# Matching a nanobody to a leucine- and glutamate-lined helix

The surface covered here is mostly one face of a helix, where leucines sit beside glutamates. Around it the binder also reaches a loop just before that helix, a short stretch further along the chain, and the target's last residues. The target is a DNA-binding, helix-turn-helix domain protein known from metagenome sequences, and the binder is a nanobody (VHH). Everything below, structures and outcomes alike, was computed; nothing was measured in the lab.

Target sequence: MTDEVKITRQRGGNHHPLSVRLFILEHLESVGEDYIASMHRAFKDALDRVALEKGRRRRYHKPRYHSFEVKVNMLAREGLVEFTGREEESDRHQFDNWPVKPLRRYYRLK

Starting nanobody: QVQLVETGGGLVQPGGSLRLSCTASGFTFSNHLVTWYRQAPGKQRELVAVIYRIPSRANYTDSVRGRFTISRDNTKNMVYLQMNSLKPEDTAVYYCNVGLLNSWGQGTQVTVSS

Co-folded model of the target and the binder:
């Protein structure tokens, strides 16, 4: 049995066509800096656009926020992205009376 | 259908150099980031280098920084990985990839051995 078939090793299954890590890199190249939740939303939108372009009846399965966050942190550990030092209060819960507001922490290509 | 072809691998001694090339059919590189990955036996494929759409902008994982250089020639639709000061741990099959596509070529074998 020849092993030439094994040379076509692919990234995991084809659940969706986009690499999360490469999307983050390309996205930050385009926008300069962004925070994780915003990049996550942009990724999910990109998956929907690709599904529409391919004429798929079903939308791709999307990563959860924490799974996406792990990829940003991996890129930072690898020296490819960095925290910019910029933080913003989230405006998502402006009227919820909760004393702690989440912070948006911005990343950029390193 | 995008098809990627990597060439330039081979057997070299530690401290040696190799230059890998990546060509593609069915598209042009100029509007996409391009990456090099590698996969050693029994390990997962890992990112090595990226060249962005902005000219001359490149980045590397720490394991190869200072030793490897990625470059592109958009007029020839080519991307290169210059590999200097090679170490046994650089032994792997090397793959290029374009943009965000989940499509891979056969790769090119690099073996660094005394």
């Amino acid at each position: 049995m020849t092993d030439e078939v094994k040379i076509t090793r692919q990234r995991g299954g084809n659940h969706h066509p986009l690499s999360v890590r490469l999307f983050i890199l390309e996205h930050l190249e385009s926008v300069g800096e962004d925070y994780i939740a915003s990049m996550h939303r942009a990724f999910k939108d990109a998956l929907d656009r690709v599904a529409l372009e391919k004429g798929r009846r079903r939308r791709y399965h999307k990563p959860r926020y924490h799974s996406f966050e792990v990829k940003v942190n991996m890129l930072a550990r690898e020296g490819l992205v960095e925290f910019t030092g910029r933080e913003e209060e989230s405006d998502r819960h402006q009227f919820d009376n909760w004393p702690v507001k989440p912070l948006r922490r911005y990343y950029r290509l390193k | 259908q995008v098809q990627l072809v990597e060439t330039g691998g081979g057997l070299v001694q530690p401290g040696g150099s190799l230059r890998l090339s990546c060509t593609a059919s069915g598209f042009t590189f100029s509007n996409h980031l391009v990456t090099w990955y590698r996969q050693a036996p029994g390990k997962q494929r890992e990112l090595v280098a990226v060249i962005y759409r902005i000219p001359s902008r490149a980045n590397y994982t720490d394991s190869v920084r200072g030793r490897f250089t990625i470059s592109r020639d958009n007029t020839k639709n080519m991307v290169y990985l210059q590999m200097n000061s090679l170490k046994p741990e650089d032994t792997a099959v090397y793959y290029c990839n374009v943009g965000l596509l989940n499509s891979w070529g056969q790769g090119t074998q690099v073996t660094v051995s005394s």

Residues are counted sequentially along each chain, so the nanobody numbers are not from an antibody scheme.

In the starting model, the binder's L33 and T35 (CDR1) and L100 (CDR3) met the target helix around L22, L25 and E26. In CDR2, Y52 touched L25, E29 and L109, while R53 paired with E29. At the edge, N59 and R57 reached the target's tail at K110 and L109.

## CDR2 beside E26 and E29

The first step combined two CDR2 substitutions, R53→K and N59→P. If both are made, binding to the target is likely to be much poorer. R53 had formed a salt bridge with E29, a hydrogen bond to the target's S30 and a backbone hydrogen bond to E29. The side chain of N59 had bonded to the backbone of K110 and rested against L80. With both changes the model found no reliable placement, so new contacts cannot be read. Proline cannot replace asparagine's side-chain hydrogen bond, which may have contributed, but the pair leaves the blame unassigned. The starting design remained the best design so far.

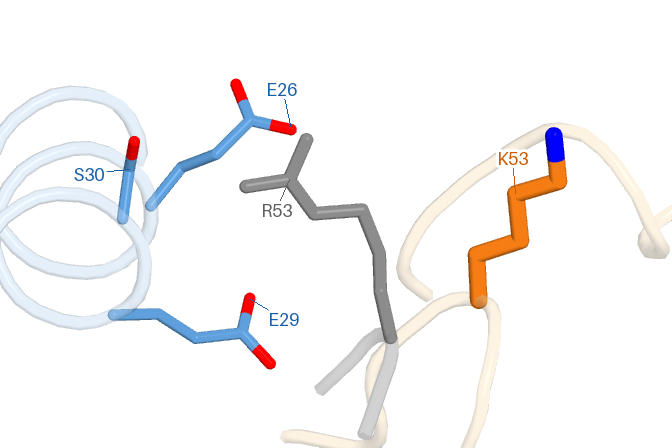
Close-up of R53→K, with the old side chain in gray, the new one in orange and target residues E26, E29 and S30 in blue. In every panel, a dashed line is a polar contact in that particular model; a bond that most other predictions lack is treated as absent in the text.

The next step tested R53→S alone. Predicted binding of the binder after this substitution was worse than that of the best design so far, which was kept. Arginine had been lying along E26 and E29 as well as pairing with E29's charge. Serine is short and neutral, so it probably could not supply that charge pairing; again the model gave no dependable pose.

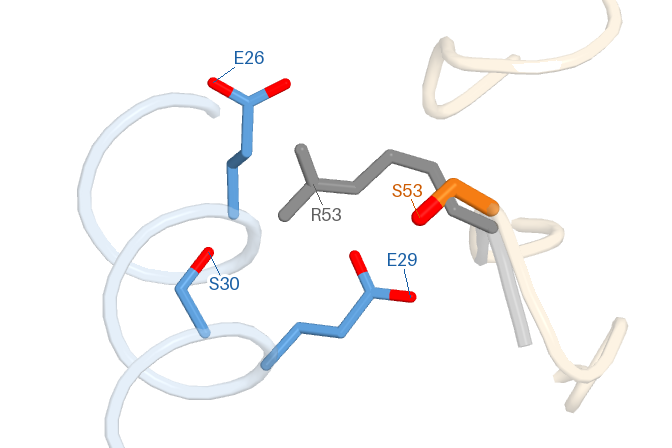
Close-up of R53→S laid onto the earlier design's pose, with target residues E26, E29 and S30.

I54→V in CDR2 was then joined with S103→V in CDR3. Introduced into the binder, the pair gave a predicted affinity that was conserved, and the design carried forward did not change. I54 had offered E29 a backbone hydrogen bond; V54 kept only a faint contact there. Position 103 had no steady target contact with either residue. Elsewhere, the binder's R65 gained a side-chain hydrogen bond to the backbone of G79. Valine and isoleucine are both greasy and similar in size, which probably explains the small effect.

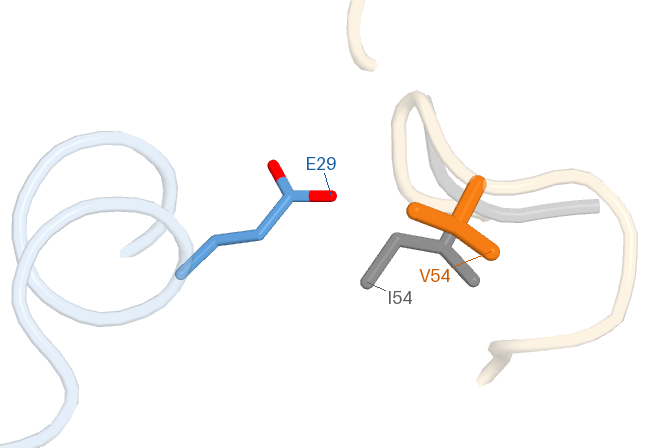
Close-up of I54→V, with target residue E29.

## CDR2 and CDR3 around the helix

Y52→V in CDR2 and N102→T in CDR3 came next. When they were introduced into the best design so far, predicted binding to the target declined sharply, and neither was kept. Y52 had been in contact with L25, E29 and L109, linking the helix to the target's tail. N102 had only light contact with G13, N14, H16 and P17. No trustworthy pose emerged for the variant. Valine lacks tyrosine's broad aromatic ring, a plausible source of loss, although this step alone could not separate the two changes.

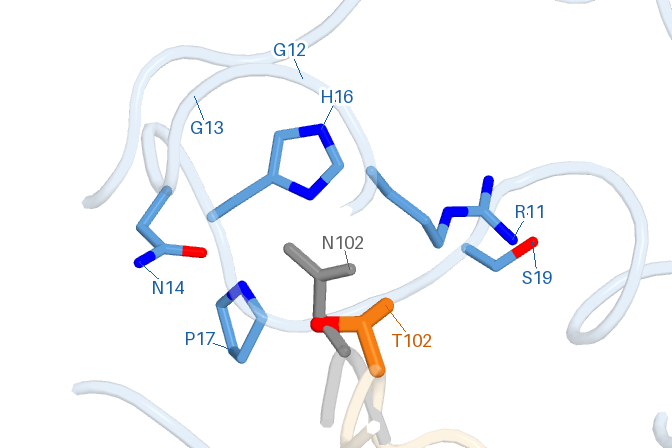
Close-up of N102→T laid onto the earlier design's pose, with target residues R11, G12, G13, N14, H16, P17 and S19.

L100→E followed, a single substitution in CDR3. If it is made, binding to the target is likely to be poorer, so L100 stayed. That leucine had nestled among the target's L18, L22, F23 and E26. Glutamate would bring a negative charge to a largely greasy patch that already holds an acid, E26, and this mismatch is the likely reason. The model offered no firm pose to check it against.

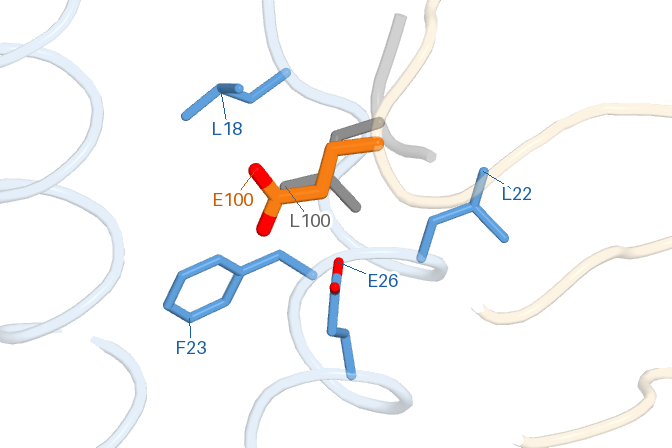
Close-up of L100→E, with target residues L18, L22, F23 and E26.

The same CDR3 position changed again in the next step, L100→V, together with I54→K in CDR2. Predicted binding of the binder after these substitutions was better than that of the best design so far, and the double variant replaced it. V100 kept its contacts with L22, F23 and E26, gave up L18, and gained a backbone-to-backbone hydrogen bond with S19. K54 retained the backbone bond to E29. R53, itself unchanged, added a side-chain hydrogen bond to the backbone of E26. A positive lysine near the acidic E29 may have helped, but the gain belongs to the pair.

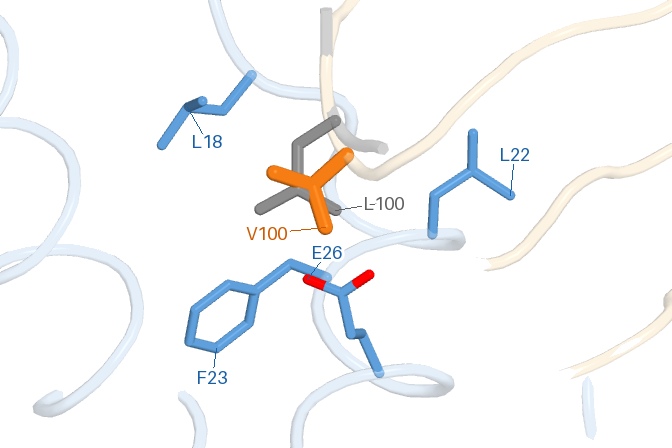
Close-up of L100→V, with target residues L18, L22, F23 and E26.

## CDR1 at the centre of the helix

L33→M was made alone in CDR1. Introduced into the binder, it gave a predicted affinity that was improved, and M33 was carried forward. L33 had touched L25 and E26; M33 touched both and L22 as well. Methionine's longer, flexible, still greasy side chain probably allowed the wider contact. There was a cost elsewhere: N102 lost its side-chain hydrogen bond to the backbone of H16, a bond it had formed in the design just before.

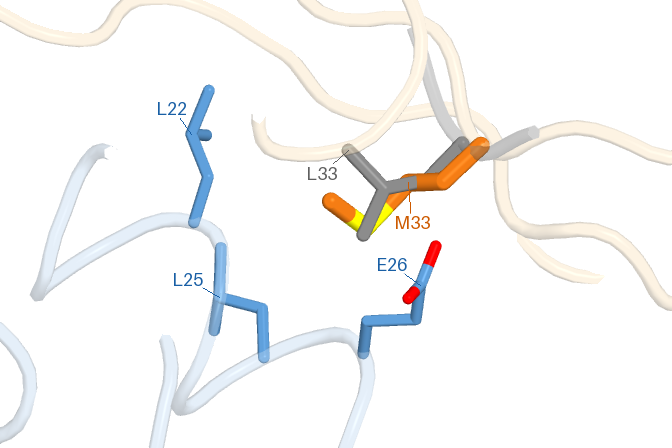
Close-up of L33→M, with target residues L22, L25 and E26.

## The tip of CDR3 by the H16–S19 loop

The next step coupled S56→N in CDR2 with L101→D in CDR3. When the two were introduced into the best design so far, predicted binding to the target improved, and both were kept. N56, like S56, had no steady target contact. L101 had only grazed P17, L18, S19 and L22, and D101 grazed the same group without L18. The pose shifted, and N102 regained its side-chain bond to the backbone of H16. Polar residues may simply suit these loosely held positions better, but the direct contacts do not clearly explain the gain.

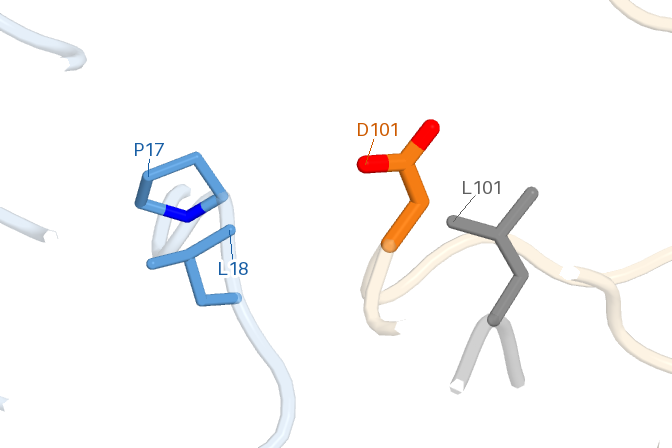
Close-up of L101→D, with target residues P17 and L18.

G99→R and D101→S were then tried together in CDR3. If both are made, binding to the target is likely to be much poorer, and the best design so far stood. G99 had brushed L22 and E26, whereas R99 formed a salt bridge with E26. Yet the pose moved, and the neighbouring V100 lost its backbone bond with S19 and its contacts with L22 and F23. S101 now lay near K6 only. Replacing tiny glycine with bulky arginine probably disturbed the loop more than the new charge pair repaid, though D101→S could have played a part.

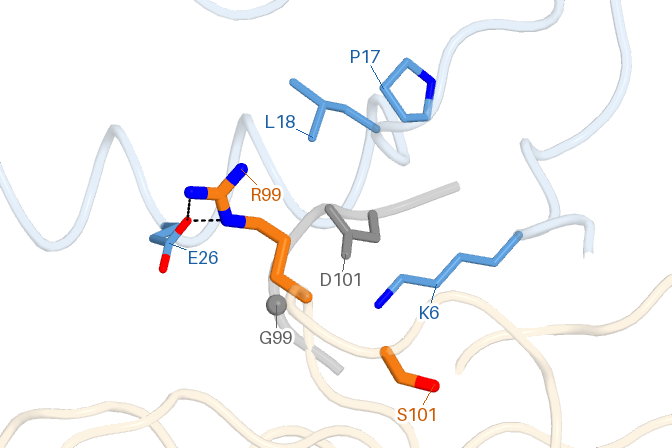
Close-up of G99→R and D101→S, with target residues K6, P17, L18 and E26.

D101→F and N102→P changed the neighbouring pair. Predicted binding of the binder after these substitutions was on par with that of the best design so far, which was retained. F101 gained contact with P17, L18 and V50. P102 kept only S19, losing the side-chain bond to the backbone of H16, the backbone-to-backbone bond with P17 and the contact with L18. The aromatic ring's added greasy contact may have offset those lost hydrogen bonds.

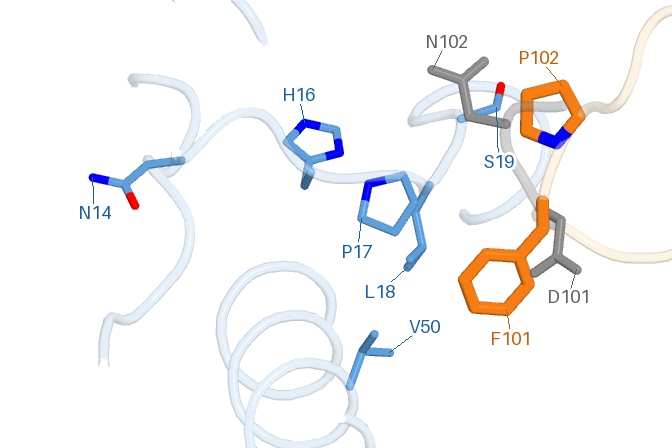
Close-up of N102→P and D101→F, with target residues N14, H16, P17, L18, S19 and V50.

R53→K returned in the next step, now with D101→N. Introduced into the binder, the pair gave a predicted affinity that was conserved; neither change was adopted. K53 still lay against E26 and E29 and held the backbone bond to E29. It lost the salt bridge with E29 and the side-chain bonds to S30 and the backbone of E26. N101 had the same light contacts as D101, and the binder's R45 gained a backbone hydrogen bond to the target's R21. Lysine's length and positive charge may have preserved enough of arginine's role in this design.

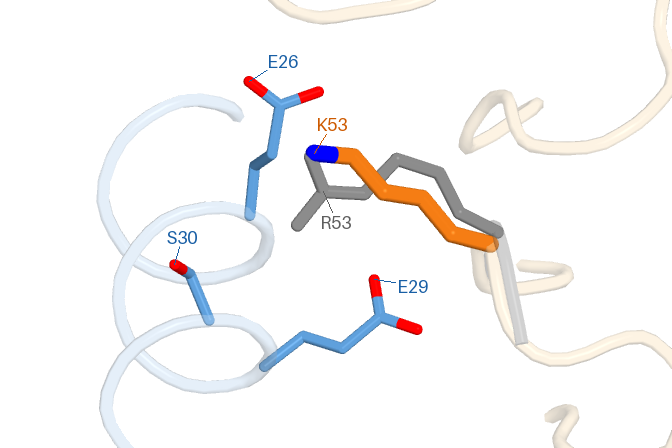
Close-up of R53→K in the later design, with target residues E26, E29 and S30.

S103→H was tested on its own. When it was introduced into the best design so far, predicted binding to the target held steady, and S103 remained. The pose shifted somewhat, but neither residue had a steady target contact. That lack of contact probably accounts for the indifference.

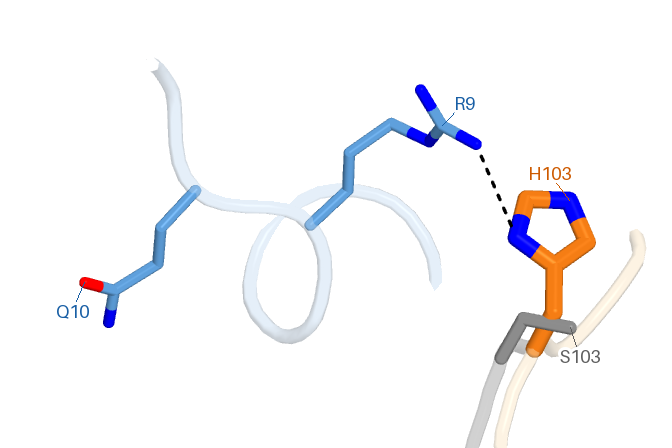
Close-up of S103→H, with target residues R9 and Q10.

## CDR1 and CDR2 around L22 and L109

T35→M in CDR1 was paired with D101→L in CDR3. If both are made, binding to the target is likely to be much poorer, so the earlier residues stayed. T35 had sat against L22, and D101 had only light contacts. The model lost its confident placement. Methionine is much larger than threonine and may have crowded this spot. Leucine had already occupied position 101 in earlier designs with a clear pose, which points suspicion towards position 35 without proving it.

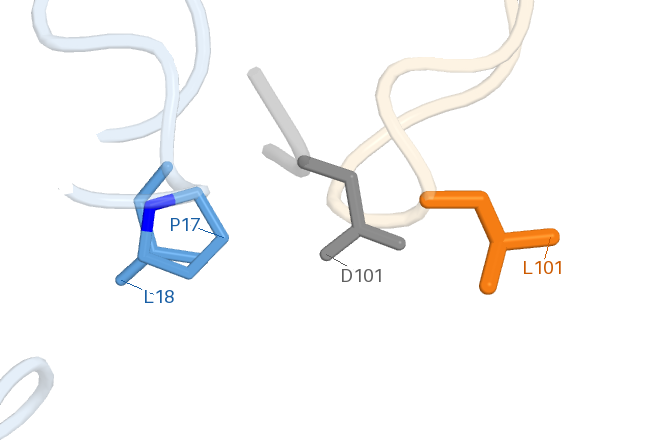
Close-up of D101→L, with target residues P17 and L18.

D101→R and N102→T came as a pair in CDR3. Predicted binding of the binder after these substitutions was on par with that of the best design so far, and neither was taken up. R101 kept light contact with P17 and L22. T102 preserved the side-chain bond to the backbone of H16 and touched P17, L18 and S19, though the backbone-to-backbone bond with P17 was gone. Threonine, like asparagine, has a polar side chain that can form a hydrogen bond, which probably helped.

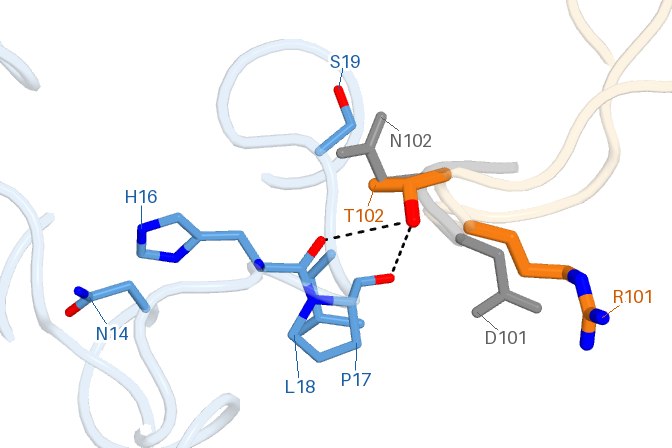
Close-up of N102→T and D101→R, with target residues N14, H16, P17, L18 and S19.

T35→K was next combined with R57→Y in CDR2. Introduced into the binder, the pair gave a predicted affinity that was severely compromised, and the best design so far was unchanged. T35 had touched L22, and R57 had lain against L109. No reliable pose was available afterwards. A long, charged lysine facing greasy L22 is a plausible problem, but the contribution of R57→Y remains unknown.

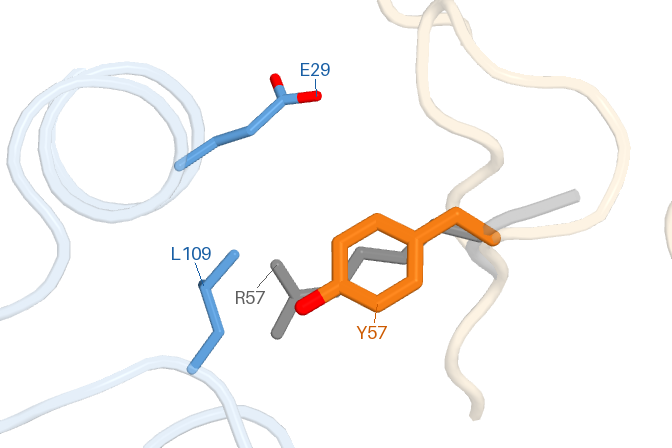
Close-up of R57→Y laid onto the earlier design's pose, with target residues E29 and L109.

M33→F joined another R53→K. When they were introduced into the best design so far, predicted binding to the target declined sharply, so M33 and R53 stayed. F33 touched the same L22, L25 and E26 as M33. K53 formed a salt bridge with E26 instead of E29, kept the backbone bond to E29, and lost the side-chain bonds to S30 and the backbone of E26. Further away, N102 lost its backbone bond with P17 and its contact with L18, while V100 gained L18. The rigid phenylalanine ring may fit less well than flexible methionine, but the contacts at position 33 do not show why.

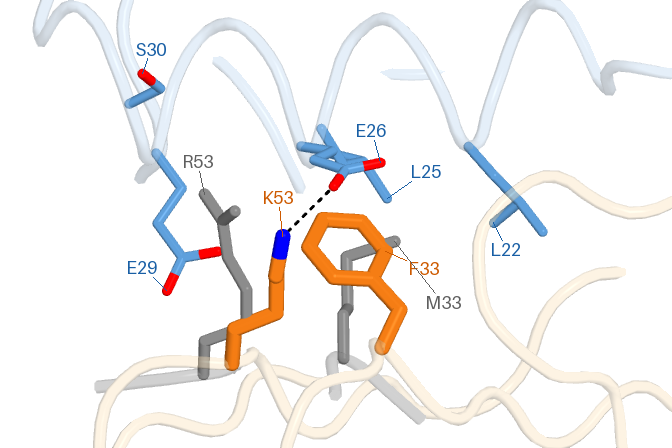
Close-up of R53→K and M33→F, with target residues L22, L25, E26, E29 and S30.

S30→K concerned the binder's own S30 in CDR1, not the target's S30. If this single substitution is made, binding to the target is likely to be much poorer, and it was not kept. Neither residue had a steady target contact. However, the pose shifted: R53 no longer lay against E26, and V100 lost its backbone bond with S19 and its contact with L22. The larger, charged lysine probably acted indirectly, though the contacts do not show how.

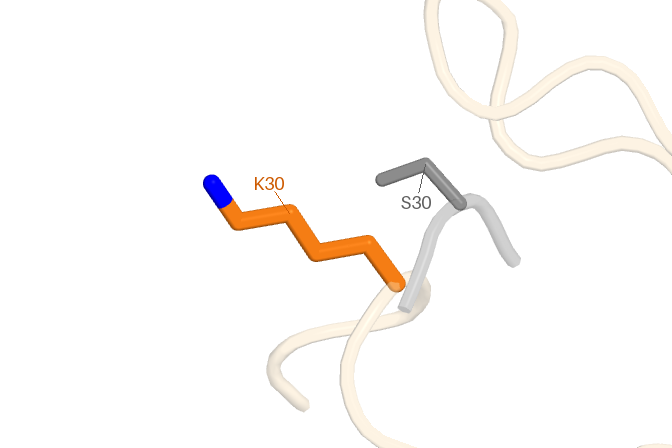
Close-up of S30→K, with no target residue close enough to be drawn.

## The assembled interface

The best design overall was the one carrying L33→M, I54→K, S56→N, L100→V and L101→D. Its binding was predicted to be far better than that of the starting nanobody, with a confidently modelled interface.

Final nanobody: QVQLVETGGGLVQPGGSLRLSCTASGFTFSNHMVTWYRQAPGKQRELVAVIYRKPNRANYTDSVRGRFTISRDNTKNMVYLQMNSLKPEDTAVYYCNVGVDNSWGQGTQVTVSS

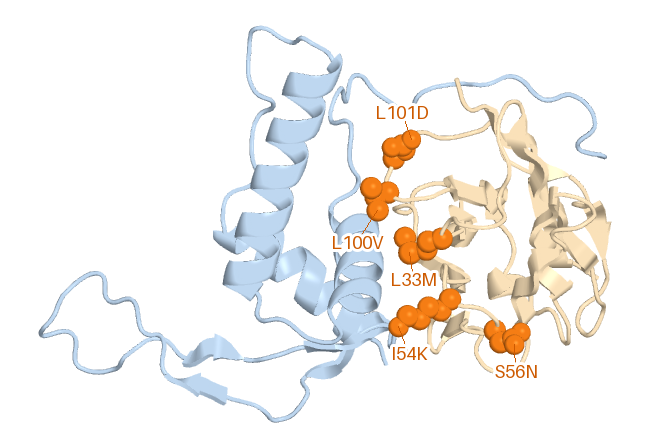
The whole final complex, with the target in pale blue, the binder in pale orange and the side chains that differ from the start as orange spheres.

## What this target wants from a binder

The predictions favor a greasy centre with a positive rim. At position 33, a flexible, greasy methionine facing L22, L25 and E26 was favored over leucine; phenylalanine fared badly, but only alongside R53→K. Position 100 suits a medium-sized greasy residue against L22 and F23. Valine arrived in a winning pair, while glutamate alone was unfavorable. Threonine is the safer choice at position 35, since both steps that enlarged it failed, each with a partner change.

Beside E26 and E29, arginine at position 53 is the best-supported choice. Serine alone was worse, and lysine held up in one pairing but not in two others. Lysine at 54 is promising, though its benefit was never separated from that of V100. Y52, R57 and N59 are worth keeping for their contacts with L109, L80 and K110, with the caution that their replacements were tested only in pairs.

At the CDR3 tip, position 101 accepted aspartate, asparagine, arginine or phenylalanine in the final background, and 102 accepted threonine or proline in pairs. Position 103 also appears permissive. The predictions advise against bulk at G99, where arginine was tried only with D101→S, and against lysine at the binder's S30. That last result carries a broader lesson: a residue with no steady target contact can still matter if changing it shifts the pose.